# A nanobody against the UPF0297 protein SAOUHSC_01721

The target is SAOUHSC_01721, a small bacterial protein of the UPF0297 family. The site spans helices and connecting loops, and combines exposed tyrosines with several arginines.

Target sequence: MENFDKTMKFDYEELPTQDVRDVLNNVYRTLDERGYNAVNQIVGYLLSGDPAYIPRQNEARNQIRHIDRDVIMEELVSYYLKEQNK

Starting nanobody sequence: EVQLVESGGGVVQPGGSLRLSCAASGFTISDNVMHWYRQAAGIERELIASILTGGPTLYADSVKGRFTISRDNSENTMYLQMNSLRAEDTGLYYCVKEIPDDDDDSDNQEDDHWGQGTLVTVSS

Backbone model:
């Protein structure tokens, strides 16, 4: 067990946010390497909930399906609005 | 038992069209995620088109706008309409049924059901 200062620093890495960004990057890379329009496929997944929009390679489908879609959408909207209101 | 039989391959000039068929038995096409893959000599199989159970269709950028995946549920048959064919479209085309991935701890598996393939040759 790390002390609380060290643990808080690791918790401060915002595991849910970093996990979302890491997963989206992996999904994007996997789709792009296979010649798909990654944004189109990710949007298809977010709107439908059907994981078949996302390829199984590189754990991409497994990673994204284990994050609630509303968490993914919140991260995306929050990031976009933060950038627009700088 | 699951069977997938592709047909419709052949030799065609660049700019031409072909329609591939995949006759399925042992399962219902509309209840499954279905794919078309292709494989050129000496390279790995490429996923080029999919039709999801609800009907949405997905395409690799290399074929989008030129290829159309469809199905006829009354014939339990999937199709790939290929237009504006190019030399790089030459290859062996496979019909594939994706297995469900619920209880199996396999991530992505070659356990999908694959047809034998139908050869498409686009000669310049």

None of these binders has been made or tested, so all structures and binding effects are predictions. Numbering is sequential along each chain and follows no antibody scheme.

In the starting model, the binder's framework residues Leu47, Ala60 and Asp61 gather around target Tyr36. Its first two binding loops, CDR1 and CDR2, cover target Ala52 and Tyr53, while its acidic CDR3 forms salt bridges with target Arg56, Arg61 and Arg65. Each variant is made from, and compared with, the best design so far.

## p.Pro56Asp

Binder Pro56, in CDR2, only grazes target Tyr53. The p.Pro56Asp variant is predicted to bind better and is kept. Aspartate both hydrogen-bonds to the tyrosine and packs against it. A polar contact that proline's side chain cannot make probably helps outweigh the lost packing between binder Leu58 and target Gln41.

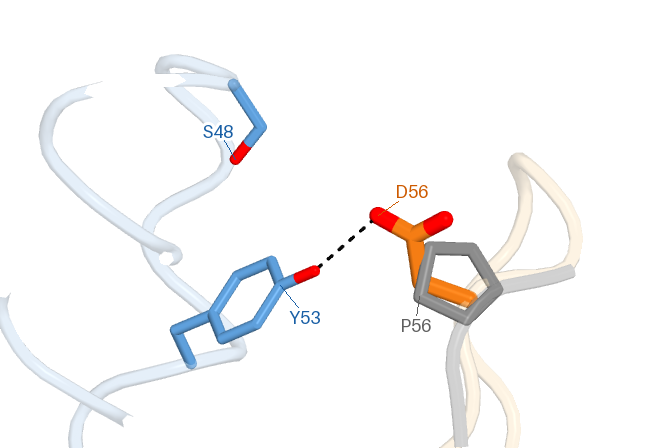
The p.Pro56Asp replacement beside target Ser48 and Tyr53, with the old side chain gray, the new one orange and target residues blue. In every panel, a dashed line is a polar contact in that particular model; some don't hold up in repeat predictions, and the text doesn't count them.

## p.Asp56Met + p.Tyr59Ile

This pair replaces binder Asp56, bonded to target Tyr53, and its CDR2 neighbor Tyr59, which brushes target Tyr36. It is expected to weaken binding greatly and is dropped. The model finds no reliable placement for the binder. Methionine cannot reproduce aspartate's hydrogen bond, but either replacement could be responsible.

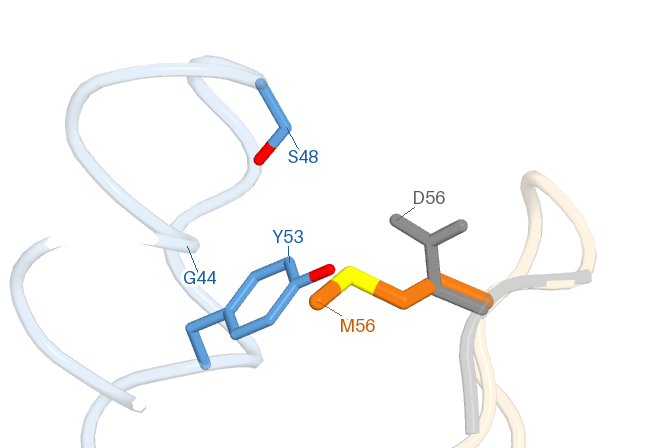
The p.Asp56Met replacement, overlaid on the earlier pose, with target Gly44, Ser48 and Tyr53.

## p.Asp103Pro + p.Gln109Tyr

In the binder's CDR3, Asp103 hardly reaches target Arg65, while Gln109 hydrogen-bonds to and rests on target Gln57. Modelling both replacements suggests better binding, and both are carried forward. Pro103 packs against target Arg65, and Tyr109 lies across target Arg56 and Gln57. Broader packing may explain the gain, though neither ring can be credited alone.

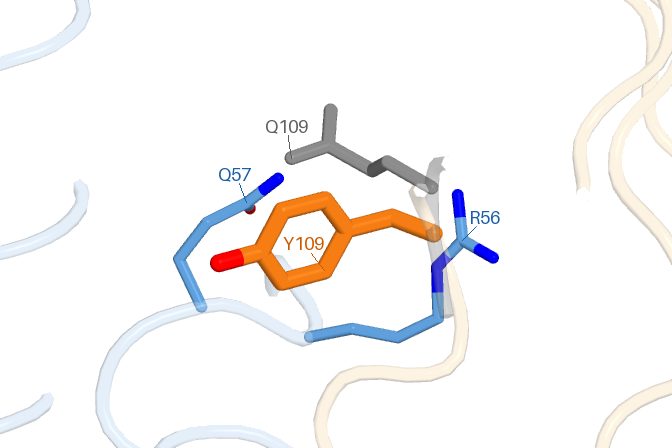
The p.Gln109Tyr replacement with target Arg56 and Gln57.

## p.Asp107Trp

Binder Asp107, in CDR3, sits near the like charge of target Glu59. After p.Asp107Trp the interface is predicted to be far less stable, so aspartate stays. Tryptophan settles on target Arg56 and Gln57, and binder Ile99 and Asp101 gain polar contacts with that arginine. However, binder Tyr109 and Pro103 lose their packing. The bulky ring appears to compete for a surface already in use, at a cost greater than any relief from charge repulsion.

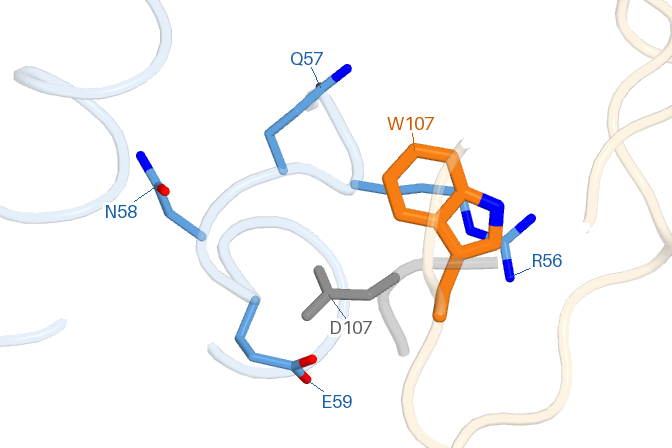
The p.Asp107Trp replacement with target Arg56, Gln57, Asn58 and Glu59.

## p.Pro103Gln

Binder Pro103 rests against target Arg65. The p.Pro103Gln variant binds worse in the prediction and is dropped. Glutamine makes only glancing contact with target Asn62 and Arg65. It plausibly gives up proline's packing and backbone restraint without supplying a firm interaction in return.

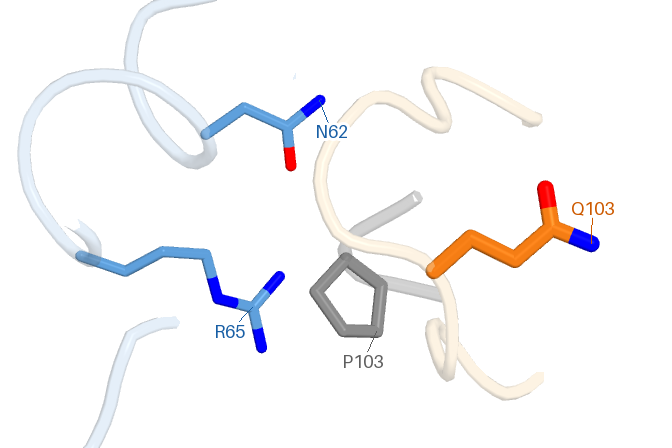
The p.Pro103Gln replacement with target Asn62 and Arg65.

## p.Glu98Arg + p.Asp101Pro

In CDR3, binder Glu98 forms salt bridges with target Arg56 and Arg61, and binder Asp101 with target Arg61 and Arg65. Replacing both is expected to weaken binding severely, and neither change is kept. No dependable complex emerges. Removing two acids while adding a positive charge beside the target's arginines probably destroys the charge match.

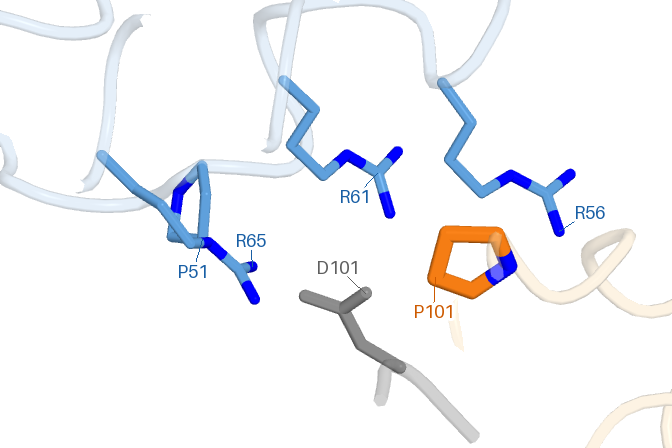
The p.Asp101Pro replacement, overlaid on the earlier pose, with target Pro51, Arg56, Arg61 and Arg65.

## p.Tyr109Glu

Binder Tyr109 lies against target Arg56 and Gln57. Modelling p.Tyr109Glu suggests better binding, making this the best design so far. Glutamate forms a salt bridge with target Arg34 and a hydrogen bond to target Gln57. Meanwhile, binder Pro103 trades its packing on target Arg65 for a backbone hydrogen bond to target Asn62. The likely advantage is that glutamate combines the original glutamine's hydrogen bonding with a complementary charge.

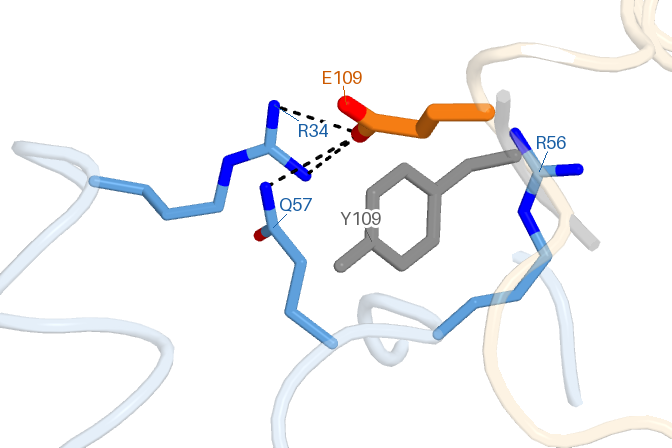
The p.Tyr109Glu replacement with target Arg34, Arg56 and Gln57.

## p.Ser106Thr

Binder Ser106, in CDR3, hydrogen-bonds to target Glu59 and packs against it. The modelled interface after p.Ser106Thr is about as stable as before, and serine stays. Threonine preserves the hydroxyl and both interactions, so its extra methyl group seems to add little.

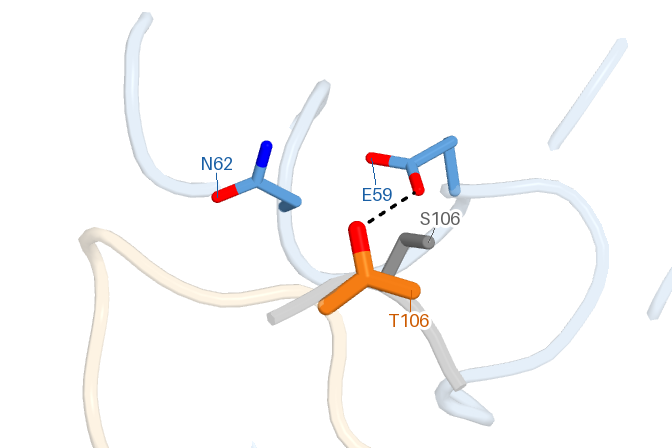
The p.Ser106Thr replacement with target Glu59 and Asn62.

## p.Leu52Tyr

Binder Leu52, in CDR2, nestles against target Asp50, Ala52 and Tyr53. The p.Leu52Tyr variant is predicted to bind far worse and is dropped. Its position on the target is uncertain. A long, rigid aromatic side chain may not fit the space that leucine fills.

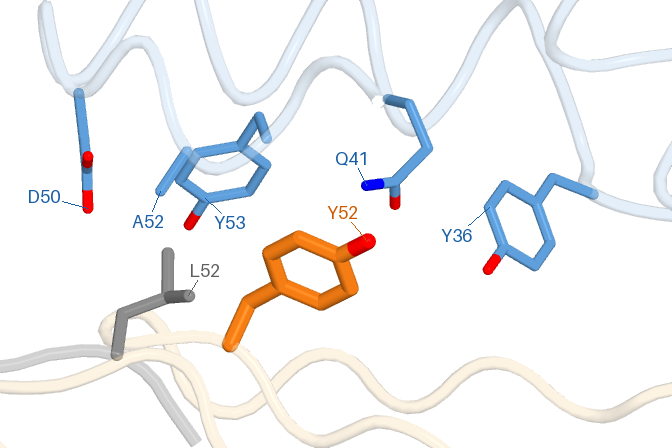
The p.Leu52Tyr replacement with target Tyr36, Gln41, Asp50, Ala52 and Tyr53.

## p.Tyr59Ile + p.Pro103Leu

Binder Tyr59 skims target Tyr36, and the backbone of binder Pro103 bonds to target Asn62. Together these replacements are expected to weaken binding greatly, and both are discarded. Ile59 remains marginal, Leu103 has no lasting target contact, and binder Leu47 loses its backbone hydrogen bond to target Tyr36. Two separate regions appear disturbed, and their shares of the loss cannot be told apart.

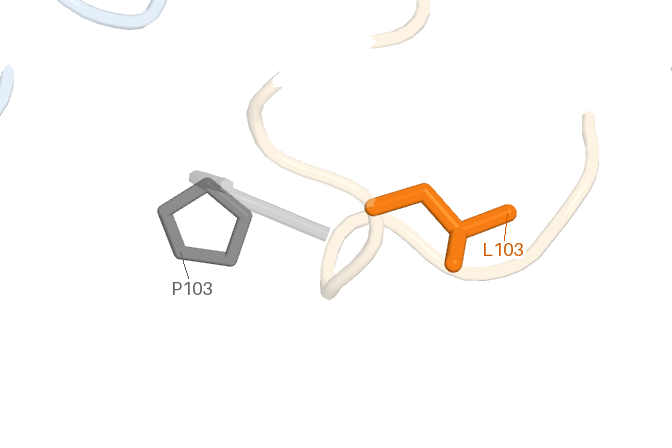
The p.Pro103Leu replacement, with the old binder overlaid on the new pose and no target residue near enough to draw.

## p.Glu98Pro

Binder Glu98 packs against target Arg56 and pairs with the charges of target Arg56 and Arg61. Modelling p.Glu98Pro suggests much poorer binding, so glutamate stays. No trustworthy bound arrangement is found. This single replacement points to the importance of those salt bridges, although proline could also distort the base of CDR3.

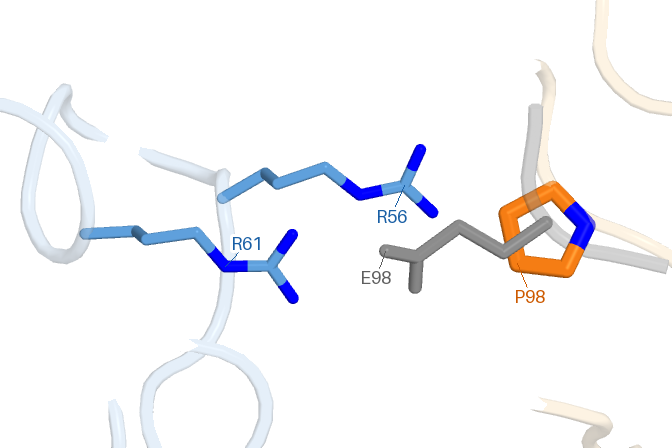
The p.Glu98Pro replacement, overlaid on the earlier pose, with target Arg56 and Arg61.

## p.His35Tyr + p.Asn108Ser

Binder His35, in CDR1, lightly touches target Arg56, against which Asn108 of CDR3 packs. After both replacements the interface is predicted to be far less stable, and the pair is dropped. The binder cannot be placed with confidence. Crowding by tyrosine or lost packing from the shorter serine could each unsettle the fit around this arginine.

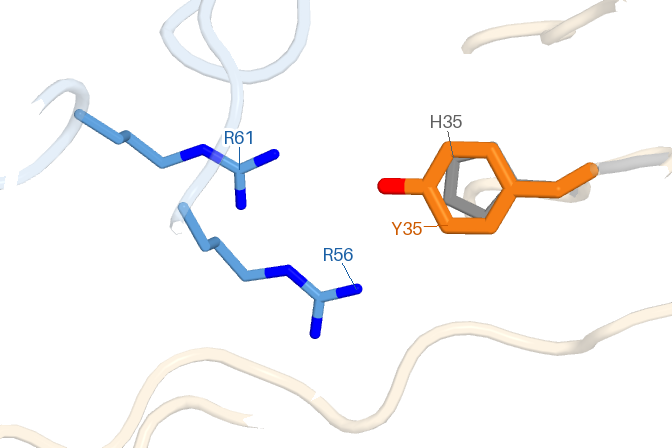
The p.His35Tyr replacement, overlaid on the earlier pose, with target Arg56 and Arg61.

## p.Asp56His

Binder Asp56 engages target Tyr53 through packing and a hydrogen bond. The p.Asp56His variant is computed to bind far worse and is set aside. Histidine scarcely meets the tyrosine. Binder Leu58 regains target Gln41, but binder Leu52 loses target Asp50 and binder Pro103 loses its bond to target Asn62. Losing the local hold may shift the wider interface.

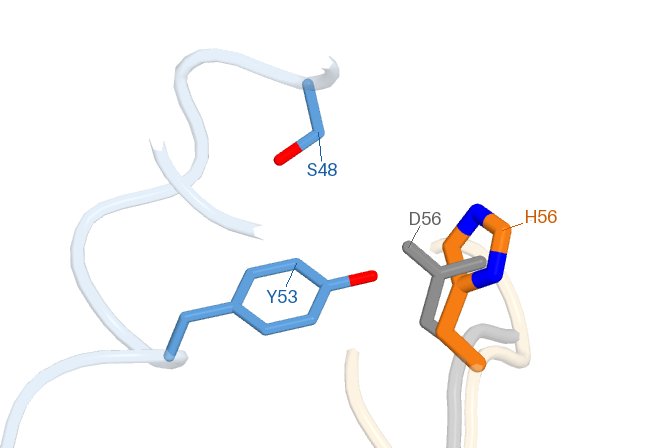
The p.Asp56His replacement with target Ser48 and Tyr53.

## p.Asp105Tyr

Binder Asp105, in CDR3, makes a backbone hydrogen bond to target Asn62. The p.Asp105Tyr replacement is expected to leave binding about as it is and is not adopted. Tyrosine keeps that bond, though the neighboring one from binder Pro103 disappears. A contact made through the backbone probably explains the tolerance for so different a side chain.

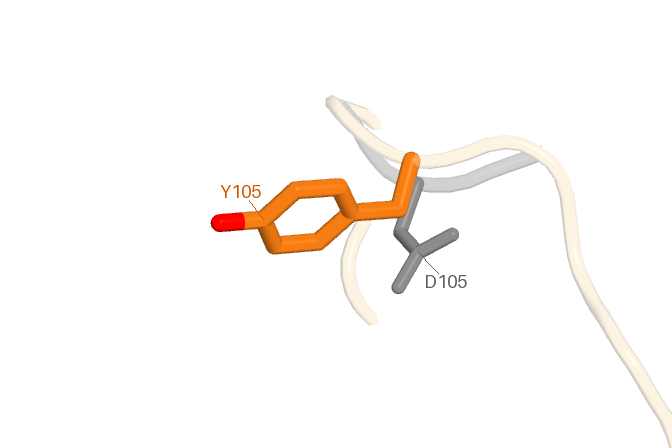
The p.Asp105Tyr replacement, with no target residue near enough to draw.

## p.Asp56Asn

Here an amide of similar size replaces binder Asp56, which bonds to and packs against target Tyr53. Modelling suggests much poorer binding, and aspartate is retained. Asparagine keeps the hydrogen bond but loses the packing. As with histidine, binder Leu52 and Pro103 lose target Asp50 and Asn62 respectively, although the proline returns to target Arg65. A hydrogen bond alone thus seems insufficient. The negative charge may matter, but no salt bridge at this position confirms it.

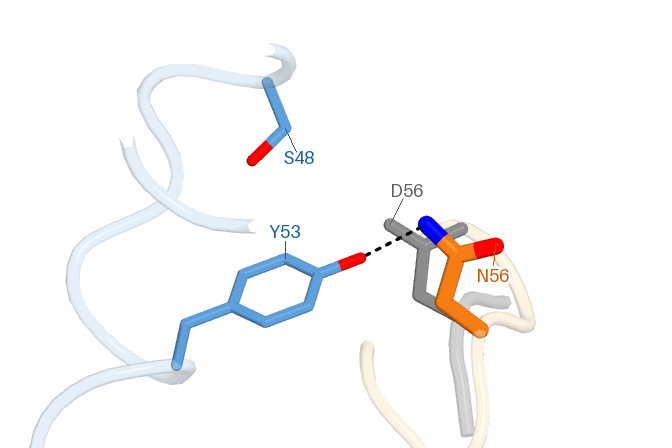
The p.Asp56Asn replacement with target Ser48 and Tyr53.

## p.Leu52Phe

Phenylalanine replaces binder Leu52 where it meets target Asp50, Ala52 and Tyr53. The predicted interface is far less stable, so leucine stays. No convincing pose results. Since phenylalanine lacks tyrosine's hydroxyl and also fares badly, the ring's bulk or flat shape is the likelier problem for both.

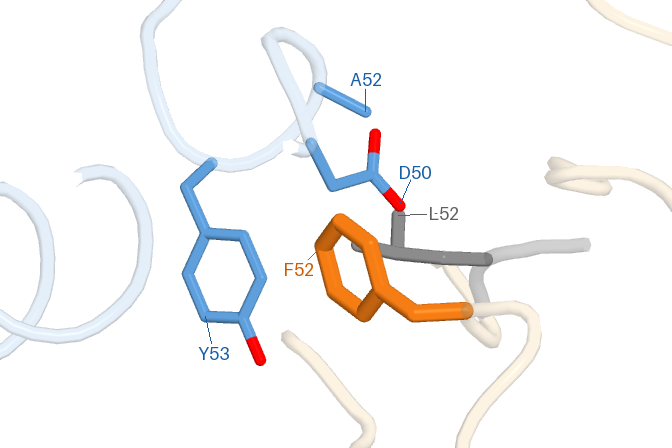
The p.Leu52Phe replacement with target Asp50, Ala52 and Tyr53.

## p.Tyr59Arg

Binder Tyr59 has only slight contact with target Tyr36. The p.Tyr59Arg variant is predicted to bind worse and is dropped. Arginine is equally peripheral, but binder Leu47 loses its backbone hydrogen bond to target Tyr36, as it does with p.Tyr59Ile + p.Pro103Leu. The binder's tyrosine may therefore act indirectly, by supporting the adjacent framework.

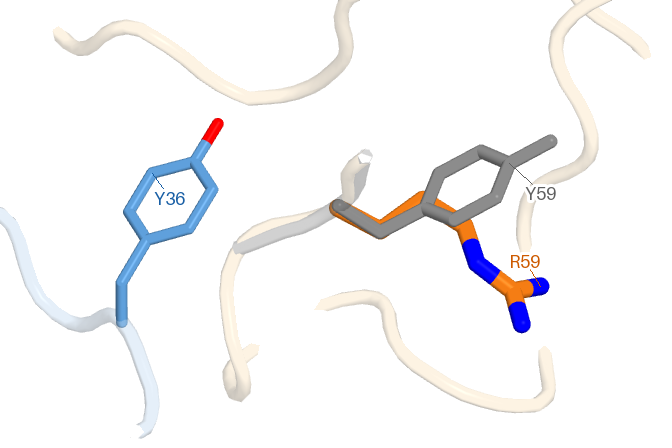
The p.Tyr59Arg replacement with target Tyr36.

## p.Leu52Asn

This replacement puts a polar side chain where binder Leu52 touches target Asp50, Ala52 and Tyr53. It is expected to weaken binding sharply and is not kept. The model settles on no clear binding mode. Asparagine branches much as leucine does, but its amide is costly to bury, suggesting that this position needs nonpolar character as well as suitable size.

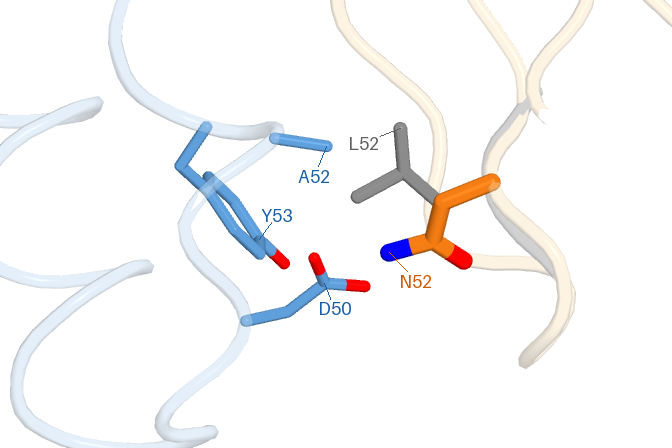
The p.Leu52Asn replacement, overlaid on the earlier pose, with target Asp50, Ala52 and Tyr53.

## p.Pro103His

Binder Pro103 reaches target Asn62 through a backbone hydrogen bond. Modelling p.Pro103His suggests essentially unchanged binding, and proline remains. Histidine instead hydrogen-bonds to target Arg65. Elsewhere, binder Asp107 gains packing against target Arg56, while binder Leu47 loses it against target Arg34. These exchanges plausibly cancel, so proline is not the only workable residue here.

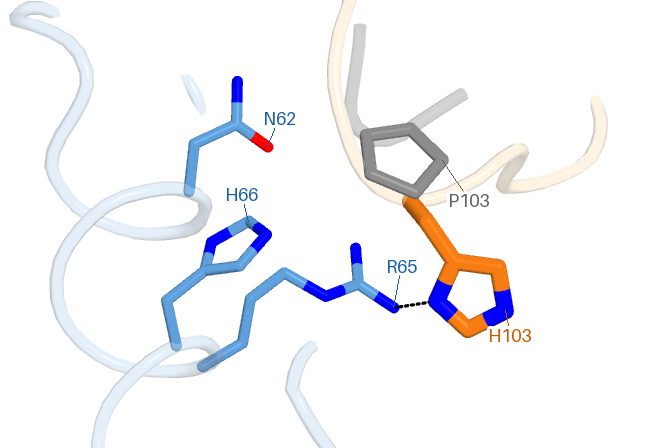
The p.Pro103His replacement with target Asn62, Arg65 and His66.

## The design with p.Pro56Asp + p.Asp103Pro + p.Gln109Glu

The best design overall is the one produced by p.Tyr109Glu. It differs from the start at three positions, is predicted to bind far better, and has a confidently modelled interface.

Final nanobody sequence: EVQLVESGGGVVQPGGSLRLSCAASGFTISDNVMHWYRQAAGIERELIASILTGGDTLYADSVKGRFTISRDNSENTMYLQMNSLRAEDTGLYYCVKEIPDDPDDSDNEEDDHWGQGTLVTVSS

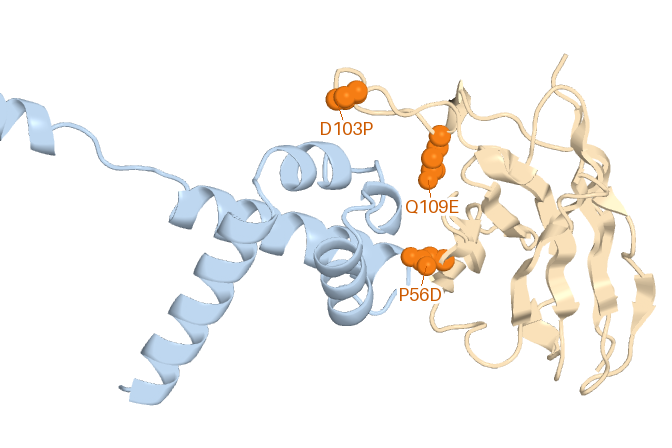
The whole final complex, with the target pale blue, the binder pale orange and side chains that differ from the start as orange spheres.

## What this target wants from a binder

The predictions favor acidic CDR3 side chains opposite the target's arginines. Binder Glu98, Asp101 and Asp112 together engage target Arg56, Arg61 and Arg65, and binder Glu109 extends this pairing to target Arg34.

Around target Tyr53, they favor a close fit, with leucine at binder position 52 and aspartate at 56. Even seemingly conservative replacements there carry large predicted penalties. At target Tyr36, the framework supplies packing and a backbone hydrogen bond from Leu47, apparently supported by binder Tyr59.

There is more latitude in the middle of CDR3, where histidine at 103, tyrosine at 105 and threonine at 106 each preserve predicted binding, although glutamine at 103 does not.

On the binder, the predictions argue against aromatic or polar residues at 52, giving up Asp56 or Tyr59, proline at 98, tryptophan at 107, and the combination of Tyr35 with Ser108. They favor new contacts that complement the target's charge while leaving the established salt bridges and tyrosine packing in place.